The site on this bacterial HepT-like domain-containing protein poses a mixed chemical problem: small apolar side chains and aromatic rings lie among arginines, histidines and acids on a largely helical surface. A binder has to cover the apolar parts while compensating the polar groups for any water it displaces. Here the starting point is a helical minibinder of 89 residues. All structures are computer models, and the effects on binding are predicted from them rather than measured.

Target sequence: MNGAVQRLRAEVQSDRRAIDALVAELRELGLGPAASAGDLARAAVALHHAYSAFESIMLRVARQLEGEPPDGPDWHLTLLESMGLALEGIRDPLWSSRVIAGLRRLMAFRHFFRHAYTVPLDGERLSELREGLLEIHAIASEDLDHLDAFLQALAEPPGSSSD

Starting binder: MSKKLEKLKKIVVDFFKKNGIDFTDPLYSAFENKIEGKDYSDKDQDDIVLFVASAILDDIYYDSNPEEYREKEDELIQKLLKEIDKEDD

The two are predicted to dock like this:
């Protein structure tokens, strides 16, 4: 039995649960005109943690199914774009095109996030990012269900043939 | 400046020093710019400290080693939350 594939499944589900919890937290934050500085900070952190969890899933898939993940100066984008492509003999696309587009917007926020301690946070912009994440969350969950079914089939013994 | 806020700031600075990161002056500058002179509640201050810590760790670690970033951030966040969750009254 291939323990590495079962470990990948467990790790993906762990990151998936983290994303679900972050989405639930984000739904409850008030990001309107009366939002406190703490609510804005909380939302920024939660959005960043959600992106980080999505990227962790992609890194695990790349490492376990494809070999070394991409490196170099643009490796975040290279990784994300690759997850929209079928890799013949390896895997189907991980993400549907709408999820790719949504994650690209969160990646752009992450580039801002690393320097956001020097500038004010914008509640309207954070609210837009939250809505974008919420929009793709159900679609991404379906994509991850397909990934898990693929990984389950991959973990099955090859001797299931009737002949 | 509350005693709790000063403890939280020290936790962050000490964490960076422990990990060999000479970032003390920029950290104090960030806390000063984001919190000092502002009329924030203790809860708002706690959330802002968590945000500053996370953002700076991303700046330092995430591009080169995202797994190390996640481990370091989780360690630091847990230390901060332990202090935040203490009851002082």

Each variant is made from, and compared with, the template, meaning the best binder so far.

## Variant 1: Y69N and R70N

With Y69N and R70N in helix 4, the binder may well bind less avidly, the models predict. Binder Y69 lies against target H48 and hydrogen bonds to it, while binder R70 forms a salt bridge with target D15. The asparagines give up these contacts for others, including hydrogen bonds to target E55 and R110. The exchange seems a poor one, though the paired edits cannot be judged separately. Both are dropped.

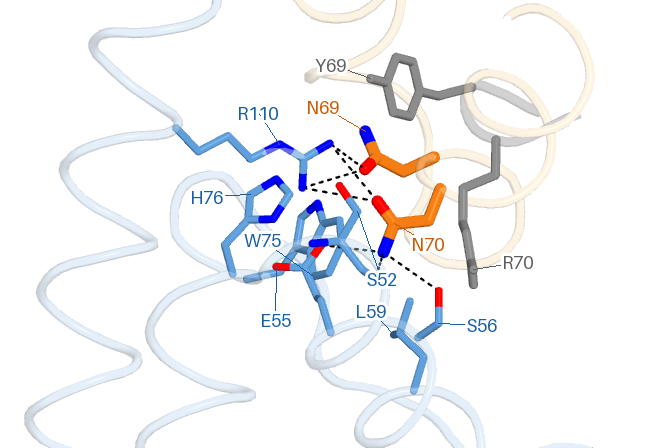
Binder edits Y69N and R70N near target S52, E55, S56, W75 and R110, with old side chains gray, new ones orange and target residues blue. Only one of the repeated predictions is pictured each time, with dashes for its possible hydrogen bonds; the text counts only contacts that most of the models share.

## Variant 2: R70Y

The R70Y variant is predicted to bind the target worse. Tyrosine rests on target S52 and bonds to its backbone, but loses the arginine's links to target D15 and S56. Those probably matter more than relief from the nearby positive charge of target R60. The template keeps R70.

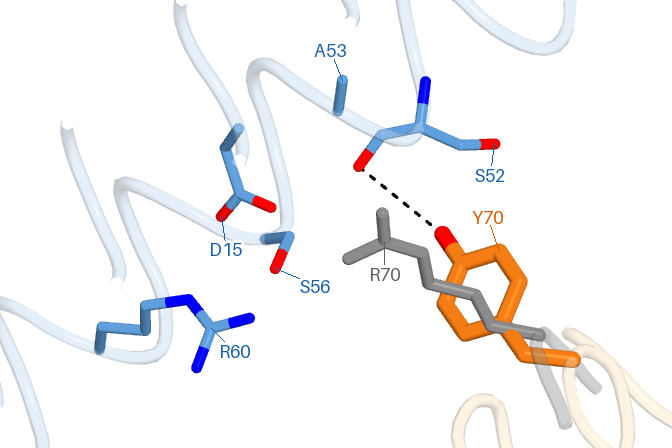
Binder edit R70Y with target D15, S52, S56 and R60.

## Variant 3: K34Y and D63M

Together, K34Y in helix 2 and D63M in a loop leave a much weaker predicted binder. Binder Y34 still touches target Y117, but lacks the lysine's hydrogen bonds to the backbone of target A116 and V119. Binder M63 finds no lasting partner, whereas the aspartate engages target W75, H76, R110 and R114. Either loss of polar contacts could be responsible, and neither edit is kept.

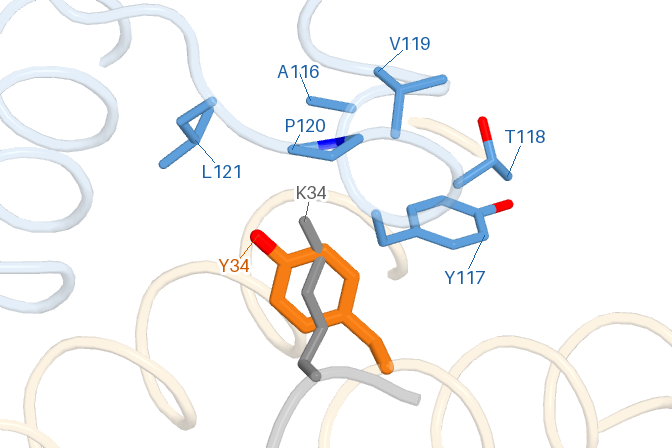
Binder edit K34Y beside target A116, Y117 and V119.

## Variant 4: Y62E

The computed verdict on Y62E is reduced binding. This loop tyrosine of the binder lies across target S52, E55 and R110. Glutamate instead forms salt bridges with target R110 and R114, while neighboring binder D63 loses its own to the same arginines. The new acid apparently just takes over existing partners, at the cost of a ring. Y62 stays.

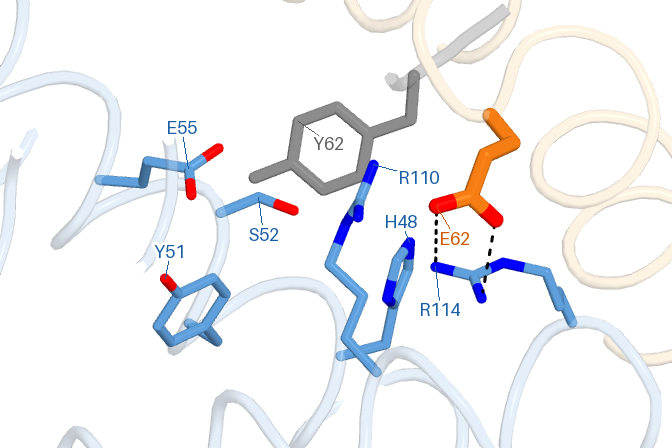
Binder edit Y62E among target S52, E55, R110 and R114.

## Variant 5: A55S

Engineered into helix 3 of the template, A55S tightens predicted binding. Alanine only touches target F113, whereas serine fits against both F113 and Y117 and hydrogen bonds to their backbone. A small hydroxyl plausibly satisfies these backbone groups while demanding little extra room. A55S enters the template.

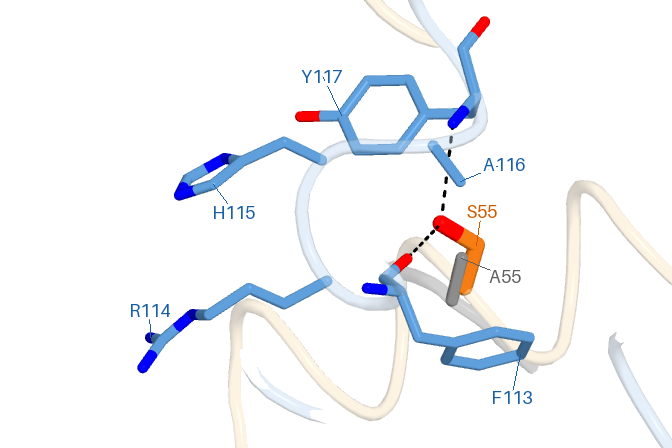
Binder edit A55S against the target stretch from F113 to Y117.

## Variant 6: D47Y and L81K

When D47Y and L81K are introduced into the template, modelled binding improves. In helix 3, binder Y47 meets target G38 and R42 as the aspartate does, but offers a broader surface. In helix 4, binder K81 forms a salt bridge with target E25, where leucine has no persistent contact. Binder L50 also settles against target V45. The gain could come from either edit or both, and they go forward together.

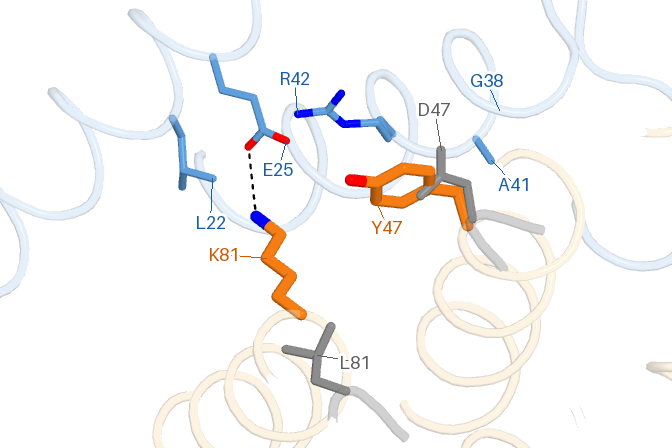
Binder edits D47Y and L81K with target E25, G38 and R42.

## Variant 7: S54W

With S54W, the binder is expected to bind far less avidly. Binder S54, in helix 3, sits against target F113. Tryptophan reaches target V45 and H48 instead, while binder F51 loses its packing with target F113 and Y117, and binder S55 loses its bond to the F113 backbone. The bulky ring probably pries this closely fitted patch apart. S54 is retained.

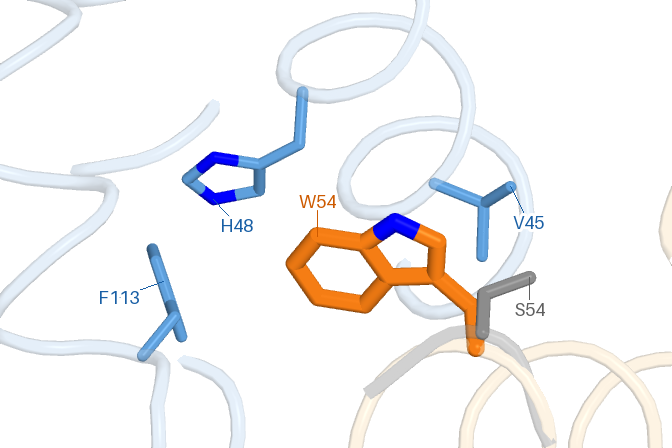
Binder edit S54W with target V45, H48 and F113.

## Variant 8: I56W

The I56W variant is predicted to bind about as well as the template. Either side chain leans on target Y117 from helix 3, and no other contact changes. There seems to be room for bulk here but no reward for it, so the template keeps I56.

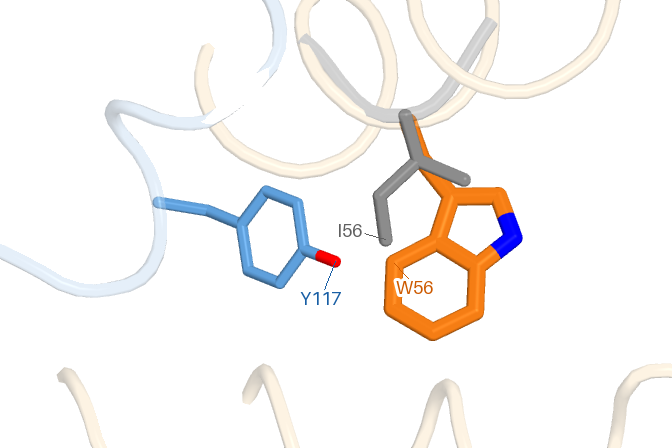
Binder edit I56W next to target Y117.

## Variant 9: D58S

D58S in helix 3 leaves a stronger binder, by prediction. The aspartate hydrogen bonds to target H48 and pairs with target R110 and R114, while serine simply nestles against target F113. Nearby, binder D59 gains a salt bridge to target R114 as binder D63 loses one. New hydrogen bonds join the backbone of binder Y62 to target R110, and binder K34 to the backbone of target Y117. Thinning a crowded group of acids may lower the cost of burying charge and let the neighbors settle. D58S joins the template.

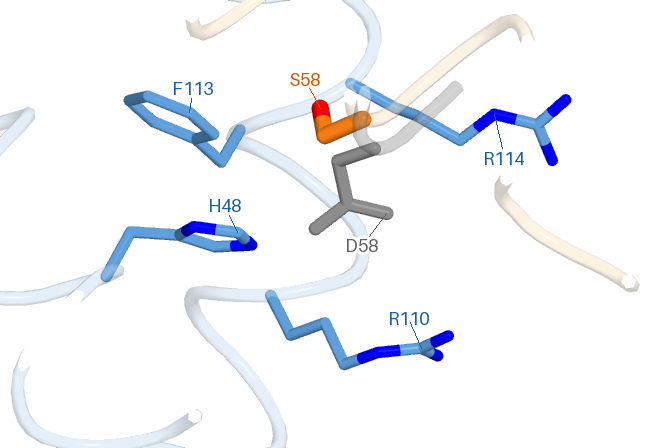
Binder edit D58S among target H48, R110, F113 and R114.

## Variant 10: I77L

The predicted verdict on I77L in helix 4 is reduced binding. Both isomers touch target V45 and H49, so the contacts do not explain the difference. Isoleucine's branching may simply fit this surface more closely. I77 stays.

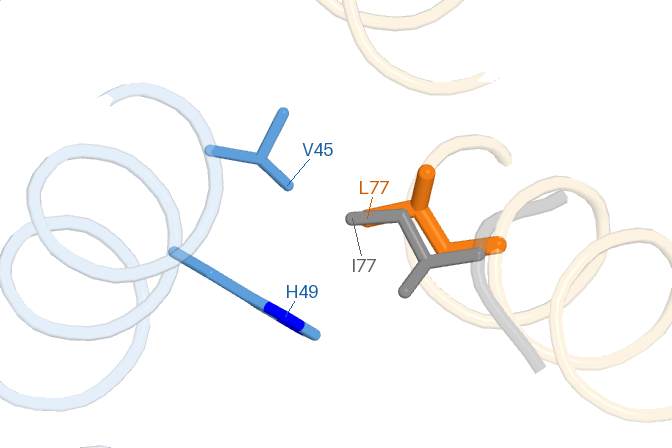
Binder edit I77L with target V45 and H49.

## Variant 11: S55D

Built into the template, S55D greatly loosens modelled binding. Aspartate only grazes the target from F113 to Y117, and the serine's hydrogen bonds to that backbone disappear. Binder S54 and S58 also come away from target F113. Unlike alanine or serine, the carboxylate brings added size and a charge that is costly to bury, which this snug spot probably cannot accept. The template keeps S55.

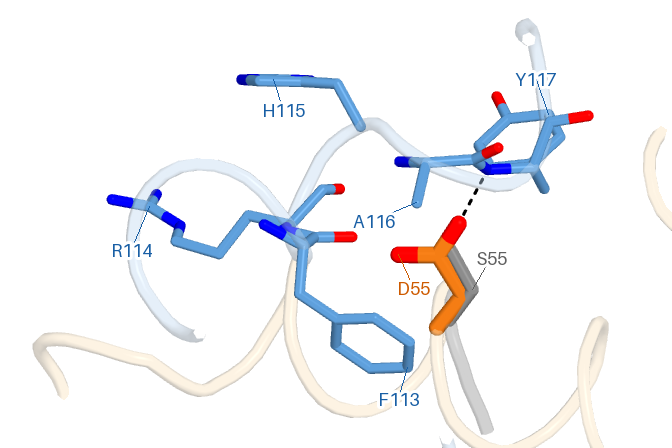
Binder edit S55D beside target residues F113 through Y117.

## Variant 12: Y47F

When Y47F is introduced, predicted binding declines sharply. The ring still lies on target G38 and R42, and the template's hydroxyl shows no hydrogen bond to the target, so the local contacts leave the large drop unexplained. Farther off, binder L50 parts from target V45, binder V52 parts from target Y117, and binder K34 loses its bond to the Y117 backbone. Other contacts form, hinting at a shift in how the binder sits. Y47 is retained.

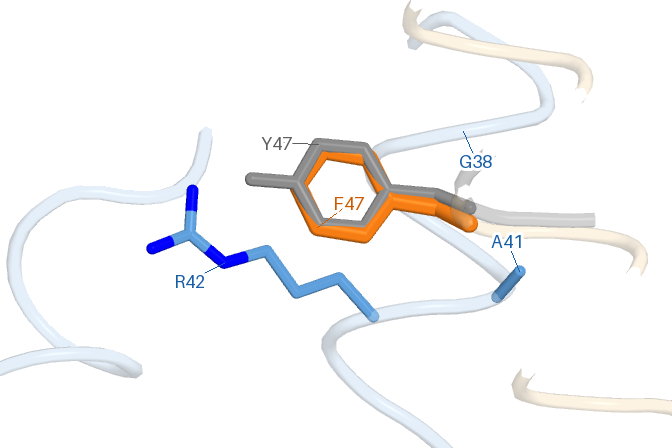
Binder edit Y47F with target G38, A41 and R42.

## Variant 13: E73N

With E73N in helix 4, the binder may well hold the target less avidly, according to the prediction. Binder E73 hydrogen bonds to target H48 and S52 and rests against H49. Asparagine merely brushes H49, and is presumably too short to reach the other partners, although losing the charge may also matter. The edit is dropped.

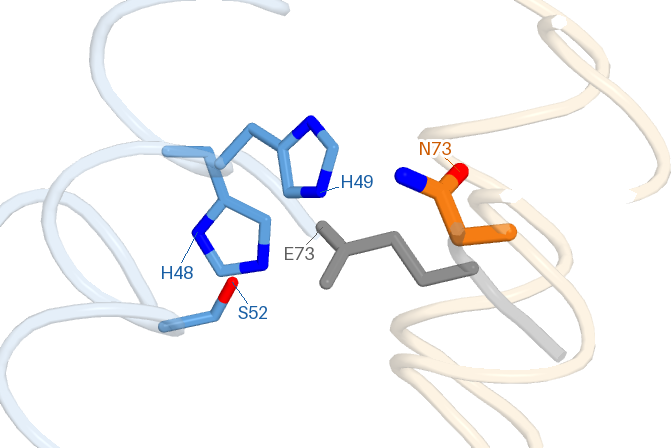
Binder edit E73N near target H48, H49 and S52.

## Variant 14: E67D

The E67D variant binds about as well as the template in the models. From helix 4, either acid forms a salt bridge with target R63, though only glutamate also packs against it. The charge pair appears to count for more than side-chain length here. With nothing gained, E67 stays.

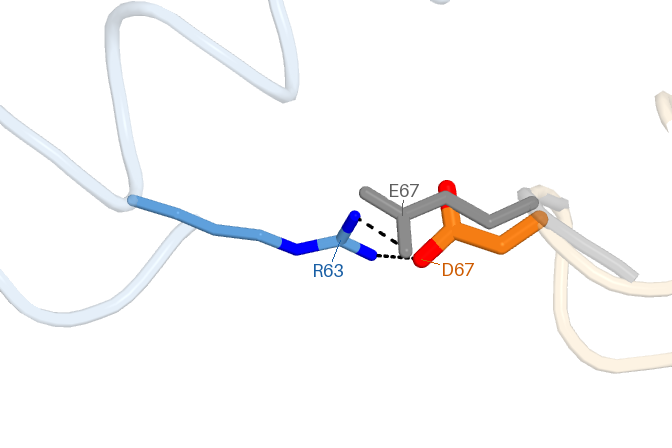
Binder edit E67D with target R63.

## Variant 15: F51Y and I77V

F51Y and I77V together leave a weaker predicted binder. From helix 3, binder F51 fills a pocket lined by target A41, A44, V45, F113, A116, Y117 and L121. Tyrosine adds hydrogen bonds to the backbone of A116 and Y117, but both it and the smaller binder V77 lose touch with target V45. Lost apolar packing may outweigh the new bonds, though each edit's share is unknown. Neither is kept.

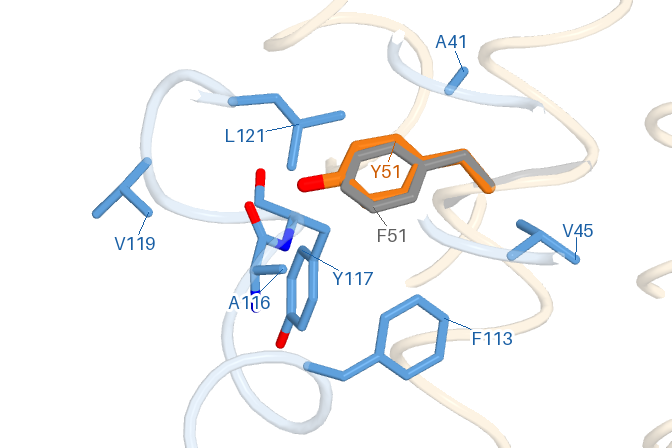
Binder edit F51Y among target A41, V45, F113, A116, Y117 and L121.

## The resulting design

The best design overall is variant 9, which carries D47Y, A55S, D58S and L81K. It is predicted to bind far better than the starting binder, and its interface is modelled with confidence.

Final binder: MSKKLEKLKKIVVDFFKKNGIDFTDPLYSAFENKIEGKDYSDKDQDYIVLFVASSILSDIYYDSNPEEYREKEDELIQKLKKEIDKEDD

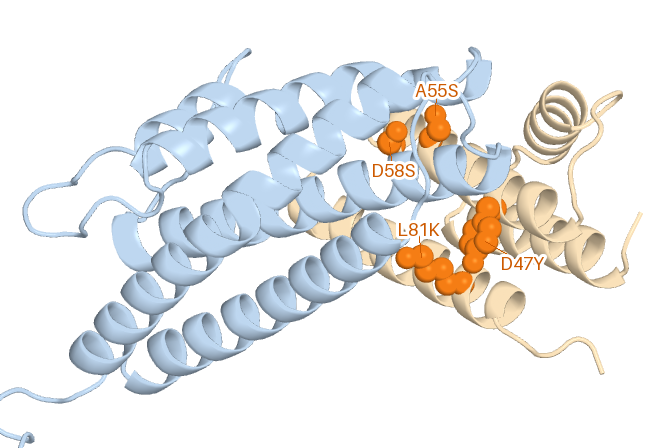
The whole final complex, with the target pale blue, the binder pale orange and the side chains that differ from the start as orange spheres.

## What this target wants

The predictions favor a binder whose helix 3 lies close against target V45, F113 and Y117. Binder F51 occupies the apolar pocket, followed by small side chains at 54, 55 and 58, with serine at 55 bonding to the target backbone. At binder position 47, tyrosine is strongly preferred to phenylalanine, and at 77 isoleucine is preferred to leucine.

Around that core, the favored design uses long polar side chains: binder K34 reaches the target backbone, Y62 lies against target R110, and E73 bonds to target H48 and S52. Binder R70, K81 and an acid at 67 meet the opposite charges of target D15, E25 and R63, respectively. Support for binder K34, F51, Y69 and K81 rests on contacts and paired edits only.

The predictions argue against a bulky ring at binder position 54, an acid at 55, 58 or 62, and a short amide at 73. Although the target is rich in arginine, extra binder acids facing R110 and R114 are not favored merely because they can form salt bridges. An edit is best judged together with the neighboring contacts it preserves or displaces.